# Nanobody replacements at the surface of a thioredoxin family protein

The surface covered by the starting nanobody combined a hydrophobic patch of strand and loop residues with exposed arginines. It belonged to a thioredoxin family protein from the Terrabacteria group. All structures and outcomes here were computed, and none was checked by experiment.

Target sequence: MRTPDIELLWWAGCPSTDRAQAELEQALGDVGLSNARVRRTEIDTDDEASSRGFLGSPTILVDGVDVASPSPEGDVGLSCRVYRRRDGRISPTPDPDDMREALQRAARAREEDGR

Starting nanobody: EVQLVESGGGLVQPGGSLRLSCAASGFTLKPFDIIGWVRRAPGKGEELVAYIYPYRNLTDYADSVKGRFTISADISKNTAYLQMNSLRVEDTAVYYCAKIEFTEDGDFQHWGQGTLVTVSS

Predicted structure:
């Protein structure tokens, strides 16, 4: 079974990368993808931020799709990202349910594609 | 001693306007600080009404206030503002200004003491 491509984009100016990694690994465990690897990609220039559409650190992509929103809005740039979680609170990391659902969608899509 | 001091609350009729201020004391607001307004109505939980991230000129609002409230910050005056227009009875609450910090150890927020807004005929 192929696992989703999981990428954690980060900028060194923000402190929440390790928190995001740990929460993402928990979400992977929750959906039965504990063997999936998370690629960490540092974004450290404005050009990289522009080319990746980087909305701030940390950003989590599953098969290239942002877990927080399929069509995320906000200024691209080297900054700390703010997520509005489902309970209305803000956080430096995505809502765990958004991560789990993105991973499940990607796993289903890969099963269909792998036929 | 880090303090946030809210002002500008009061009694206003429905449809009226108020401007809340949030002055930082004991520290200097910086563009990468995230400042929010949170409100508590009697018998209800907290609602994050708006926040501003001046470094990115990013603002966001709760759906309940979009189009009526505007958050802003003047870093040179060490102050954030919430302009409240078209006020409704359901906007009645104590409004708190908060500085939001995310750290490796967890989230950290400084709260002011609150300012009461009463919207009543």
């Amino acid at each position: 079974m192929r696992t989703p491509d999981i990428e954690l984009l980060w900028w060194a100016g923000c402190p929440s990368t390790d928190r995001a990694q740990a929460e993402l690994e928990q979400a992977l465990g929750d959906v039965g993808l504990s063997n999936a690897r998370v690629r960490r990609t540092e974004i450290d220039t404005d050009d990289e931020a522009s080319s990746r559409g980087f909305l701030g650190s940390p950003t989590i992509l599953v098969d290239g799709v942002d877990v927080a929103s399929p069509s995320p809005e906000g200024d691209v740039g080297l900054s700390c990202r703010v997520y509005r979680r489902r309970d209305g609170r803000i956080s430096p990391t995505p809502d765990p349910d958004d991560m789990r659902e993105a991973l499940q969608r990607a796993a289903r899509a890969r099963e269909e594609d792998g036929r | 001693e880090v303090q946030l001091v809210e002002s500008g609350g009061g009694l206003v009729q429905p449809g009226g306007s108020l401007r809340l201020s949030c002055a930082a004391s004991g520290f200097t607001l910086k563009p990468f600080d995230i400042i929010g307004w949170v409100r508590r109505a009697p018998g209800k939980g907290e609602e994050l009404v708006a926040y501003i991230y001046p470094y990115r000129n990013l603002t966001d609002y709760a759906d309940s206030v979009k189009g009526r409230f505007t958050i802003s910050a003047d870093i040179s005056k060490n102050t954030a503002y919430l302009q409240m227009n078209s006020l409704r009875v359901e906007d009645t609450a104590v409004y708190y200004c908060a500085k939001i910090e995310f750290t490796e150890d967890g989230d950290f927020q400084h709260w002011g003491q609150g300012t009461l807004v009463t919207v009543s005929s």

Positions were numbered sequentially along each chain, without an antibody numbering scheme. In the starting model, binder I34, Y51 and Y53 lay against target V82, while binder L48, Y51, I100 and F102 gathered around target I90. Binder D60 and D107 formed salt bridges with target R84 and R19, respectively. Each mutant was built from and compared with the template, meaning the best design up to that point.

## R to Q at position 56 and F to Y at position 108

Replacing R with Q at position 56 in CDR2 and F with Y at position 108 in CDR3 left predicted binding essentially unchanged. Q56 gave up the arginine's contact with target S79, and neither ring at 108 engaged the target consistently. The nanobody shifted, and its E104 left target P15. The starting design remained the template.

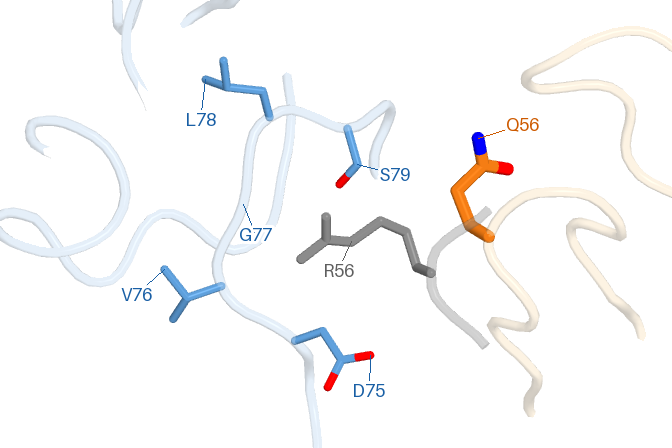
R to Q at position 56 near target D75 to S79, with the old side chain gray, the new one orange and target residues blue. Dashes in these pictures mark polar contacts in a single prediction; some don't hold up in repeat predictions, and the text doesn't count them.

## R to Q at position 56

On its own, R to Q at position 56 was predicted to weaken binding. R56 had rested against target S79, whereas the mutant could not be placed reliably. The contacts did not explain why adding Y108 had made this replacement tolerable.

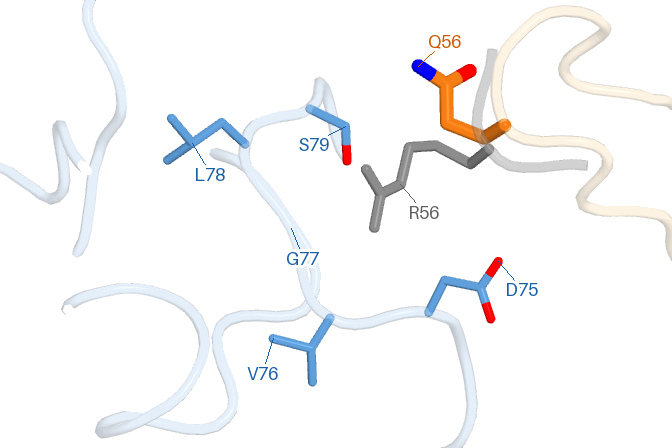
R to Q at position 56, overlaid on the template's pose beside target D75 to S79.

## T to L at position 103

The calculation disfavored T to L at position 103 in CDR3. The threonine had only grazed target P15, and no dependable binding mode emerged with leucine. A small polar residue may have suited this loop better than a larger hydrophobic one.

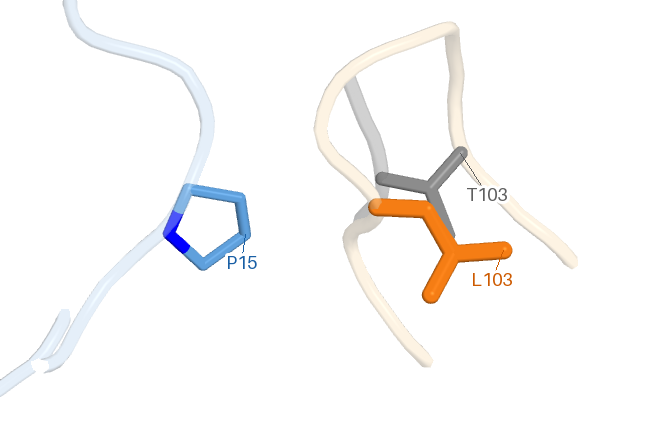
T to L at position 103, beside target P15.

## Y to E at position 51

With Y to E at position 51 in CDR2, the modelled interface deteriorated. The tyrosine had covered target V82 and I90, and the mutant's placement was uncertain. A carboxylate was probably a poor partner for those nonpolar side chains, even with target R84 nearby.

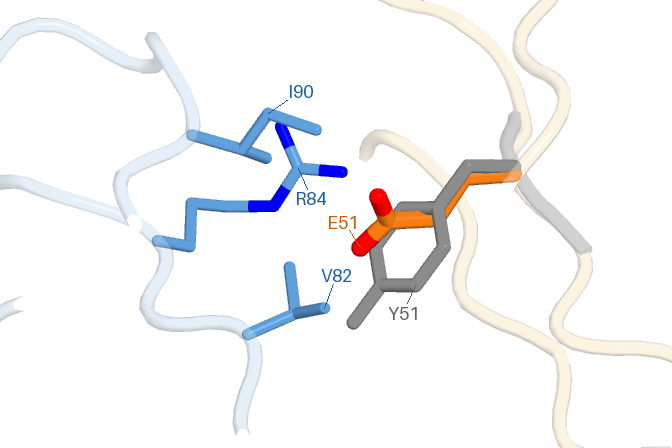
Y to E at position 51, overlaid on the template's pose with target V82, R84 and I90.

## R to Y at position 56 and E to Y at position 104

Together, R to Y at position 56 and E to Y at position 104 were predicted to weaken binding. The original CDR2 and CDR3 residues had touched target S79 and P15, respectively. The tyrosines yielded no convincing complex, and their individual effects could not be separated.

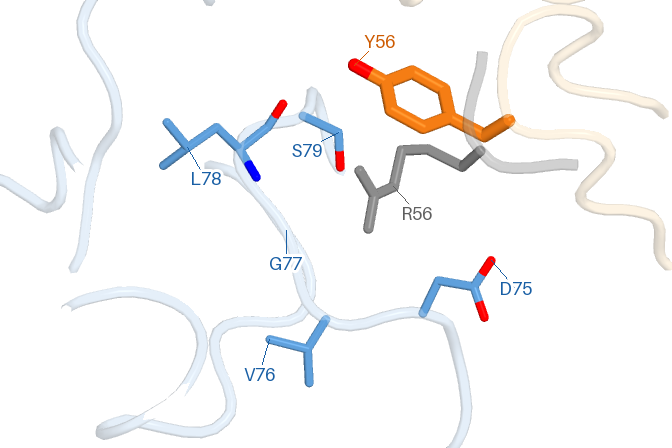
R to Y at position 56, superposed on the template's pose near target D75 to S79.

## F to G at position 102

F to G at position 102 in CDR3 was strongly disfavored by the calculation. The phenyl ring had lain across target I90, S91 and P92, and without it the nanobody had no well-defined position. Glycine probably both emptied this space and loosened the loop.

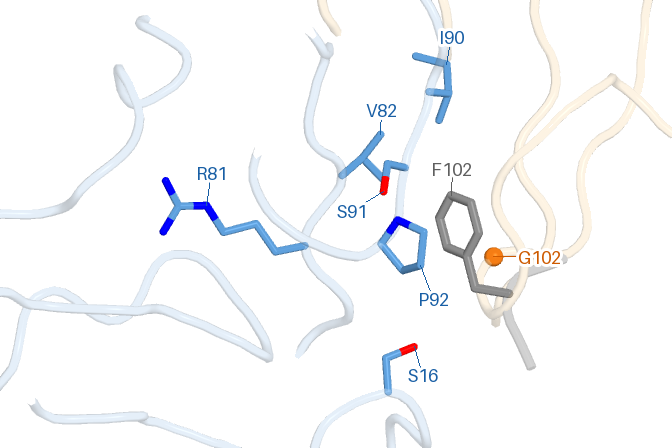
F to G at position 102, among target residues including V82, I90, S91 and P92.

## Y to I at position 51

Predicted binding fell sharply with Y to I at position 51. The tyrosine's contacts with target V82 and I90 gave way to an uncertain arrangement. Hydrophobicity alone seemed insufficient, perhaps because a short, branched side chain could not reproduce the ring's reach and flat face.

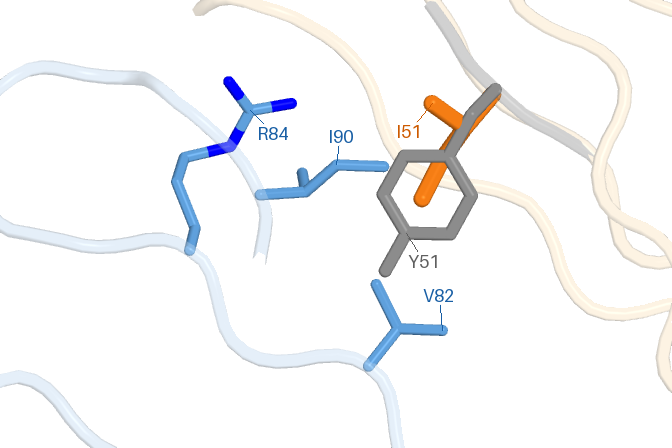
Y to I at position 51, laid onto the template's pose with target V82, R84 and I90.

## Y to W at position 51

The mutant carrying Y to W at position 51 was disfavored by the calculation. Although it kept an aromatic side chain, it found no reliable fit over target V82 and I90. The larger indole may have been awkward in the space that tyrosine occupied, though it cost less than isoleucine.

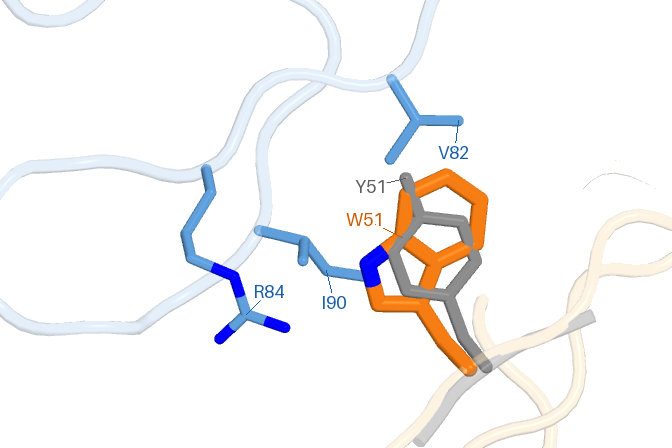
Y to W at position 51, facing target V82, R84 and I90.

## Y to I at position 55

Y to I at position 55 in CDR2 was predicted to strengthen binding greatly. The tyrosine had made no persistent target contact, and isoleucine only brushed target S79. The gains appeared next door, where binder R56 now leaned on target L55 and formed a hydrogen bond from its backbone to that of target D75. The smaller residue may have let the loop settle closer. This mutant became the template.

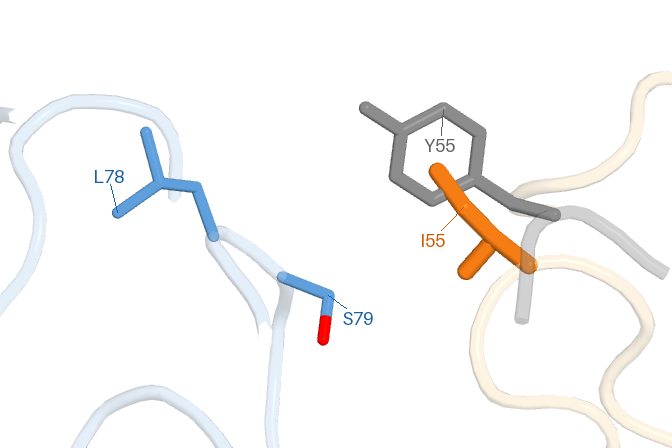
Y to I at position 55, near target L78 and S79.

## F to Y at position 32

The modelled interface improved with F to Y at position 32 in CDR1. Neither residue made lasting contact with the target, so the contacts did not explain the benefit of the added hydroxyl. Y32 was carried forward alongside I55.

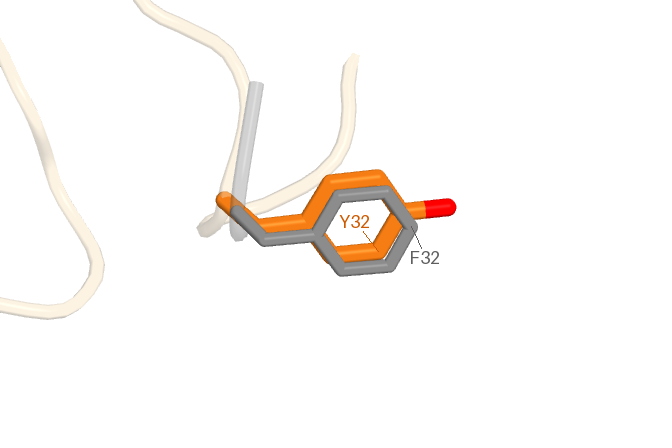
F to Y at position 32, with no target residue close enough to be drawn.

## R to Q at position 56 and Q to Y at position 109

The combination of R to Q at position 56 and Q to Y at position 109 was favored by the calculation. Binder R56 had touched target L55 and S79 and hydrogen-bonded to the backbones of target L55 and D75, but it also sat near the positive charge of target R81. Q56 instead lay against target C80 and hydrogen-bonded to its backbone.

In CDR3, where Q109 had lacked a regular partner, Y109 rested on target R89 and hydrogen-bonded to the backbone of target I90. Relief of charge repulsion and the new tyrosine contacts could each have helped, so neither replacement earned sole credit. Both entered the template.

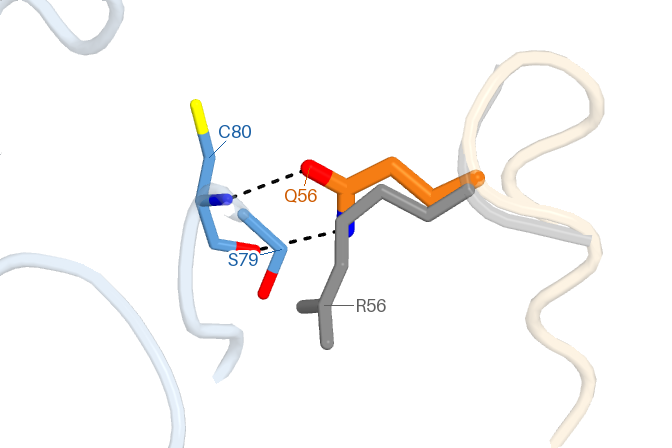
R to Q at position 56 beside target S79 and C80, with the old binder laid onto the new pose.

## L to W at position 58

Weaker binding was predicted for L to W at position 58 in CDR2. Leucine had helped cover target V82, whereas tryptophan met target E73, and binder Q56 lost its hydrogen bond to target C80. The bulky ring apparently traded a well-matched hydrophobic contact for a less suitable one.

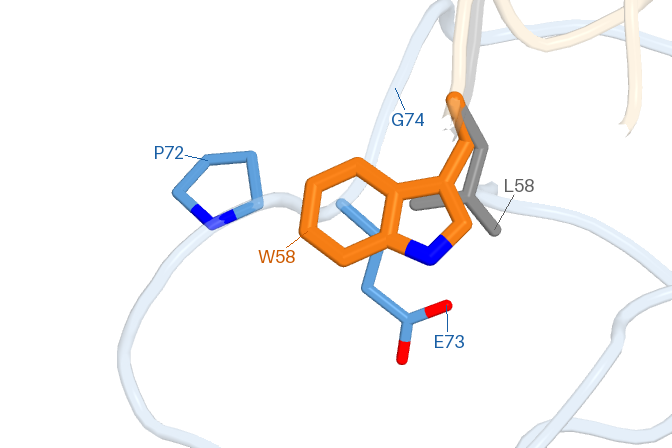
L to W at position 58 near target P72, E73 and G74, with the old binder laid onto the new pose.

## F to E at position 102

The modelled interface deteriorated severely after F to E at position 102. In this template the ring spanned target V82, I90, S91 and P92, while the glutamate mutant had no trustworthy placement. Burying a charge against this largely nonpolar patch was probably costly.

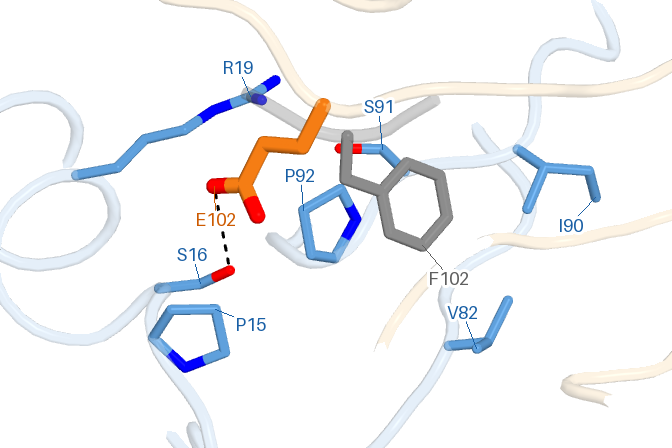
F to E at position 102, among target residues including R19, V82, I90 and P92.

## F to A at position 102

F to A at position 102 was predicted to weaken binding greatly, and the mutant's orientation was left unresolved. A methyl group presumably could not bridge target V82 and the I90 to P92 stretch. Together with glycine and glutamate, alanine pointed to loss of the large hydrophobic ring as the shared problem.

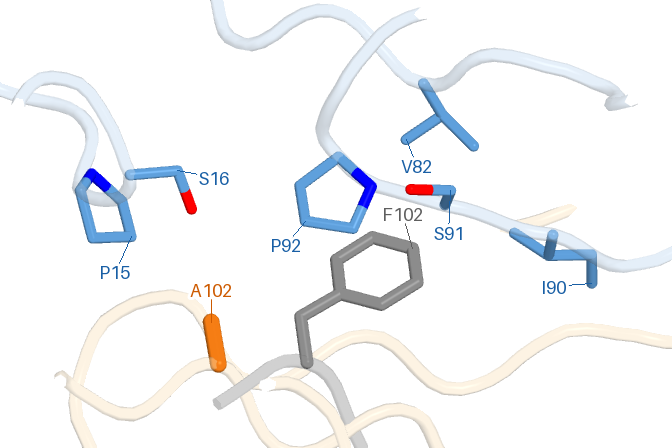
F to A at position 102, with target P15, S16, V82 and I90 to P92.

## Y to G at position 51

The calculation heavily disfavored Y to G at position 51. Removing the side chain took away its cover over target V82 and I90, and no credible binding mode remained. This was consistent with a need to fill that space.

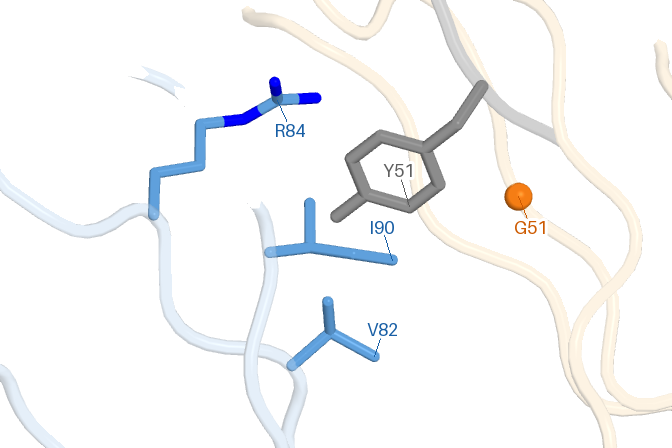
Y to G at position 51, opposite target V82, R84 and I90.

## Y to L at position 51

Y to L at position 51 gave much weaker predicted binding. Leucine kept the contact with target V82 but missed I90. The nanobody moved, bringing its Y32 against target P15 while losing the Q56 hydrogen bond to target C80 and the D60 salt bridge to target R84. The tyrosine thus seemed to help align neighboring polar contacts.

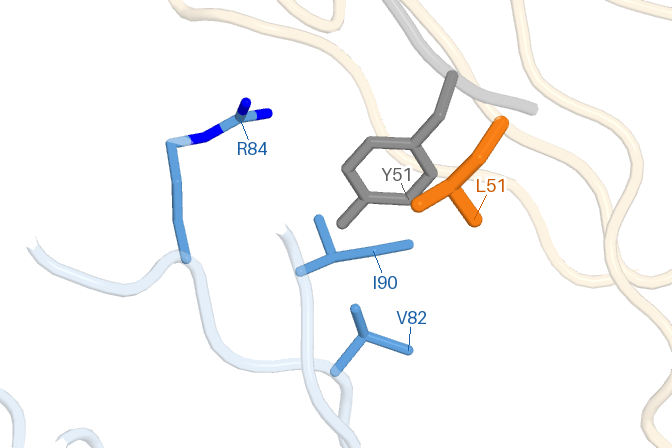
Y to L at position 51, alongside target V82, R84 and I90.

## Y to I at position 109

A large deterioration of the modelled interface followed Y to I at position 109. Isoleucine, with neither ring nor hydroxyl, kept none of the tyrosine's contacts with target R89 and I90. In the altered pose, binder Y51 left target I90, binder D60 lost its salt bridge with target R84, and binder E104 approached the like-charged target D18. This suggested that Y109 helped hold the template's orientation.

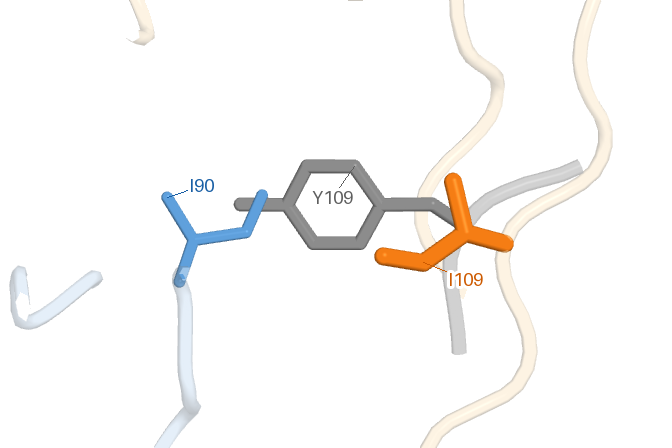
Y to I at position 109 near target I90, with the old binder laid onto the new pose.

## Y to M at position 51

Binding was predicted to be far weaker with Y to M at position 51. Like leucine, methionine reached target V82 but not I90. The nanobody repositioned so that its Y32 and Y53 met target P15, and Y53 left target V82. Binder E46 took over from L48 in making a backbone hydrogen bond to target R84, and binder Q56 lost its bond to target C80. A flexible chain apparently could not stand in for the rigid ring.

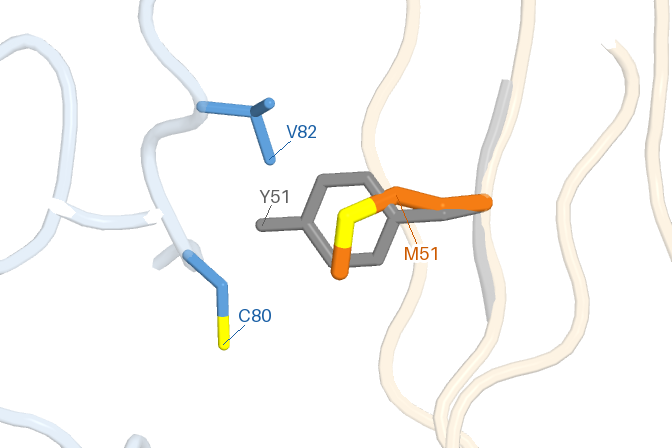
Y to M at position 51 near target C80 and V82, with the old binder laid onto the new pose.

## The resulting nanobody

The best design carried F to Y at position 32, Y to I at position 55, R to Q at position 56 and Q to Y at position 109. The calculation strongly favored it over the start and modelled its interface with confidence.

Final sequence: EVQLVESGGGLVQPGGSLRLSCAASGFTLKPYDIIGWVRRAPGKGEELVAYIYPIQNLTDYADSVKGRFTISADISKNTAYLQMNSLRVEDTAVYYCAKIEFTEDGDFYHWGQGTLVTVSS

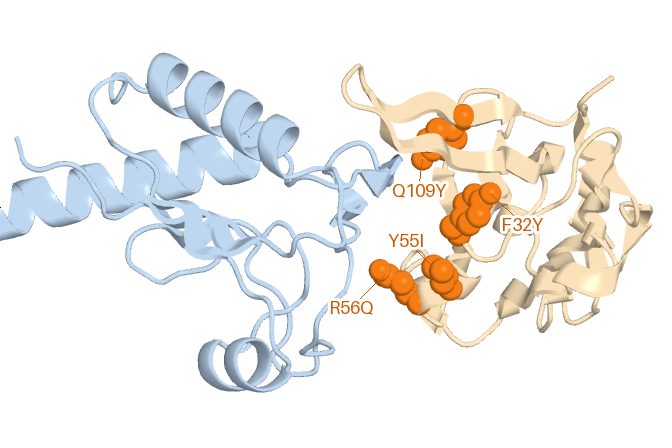
The whole final complex, with the target pale blue, the binder pale orange and side chains that differ from the start as orange spheres.

## What this target wants from a binder

The predictions favored hydrophobic cover over target V82 and I90, centered on binder Y51 and F102 and surrounded by L48, Y53, L58 and I100. Tyrosine at 51 outperformed every alternative tried, whether tiny, acidic, aliphatic or a larger aromatic. Position 102 appeared to need a broad nonpolar side chain, though no other large hydrophobic residue was tried.

Around that center, the favored model paired binder E46, D60 and D107 with target R89, R84 and R19, respectively, although these acidic residues were never replaced. Binder Q56 and Y109 added hydrogen bonds to the target backbone at C80 and I90. Glutamine at 56 depended on context, being disfavored alone in the starting design and favored with Y109 in a later template. Binder I55 and Y32 helped despite little or no direct contact.

The calculations argued against shrinking or charging the rings at 51 and 102, exchanging Y109 for isoleucine, or adding bulk through tryptophan at 58 or leucine at 103. They favored keeping the aromatic center intact and refining the loop positions around it.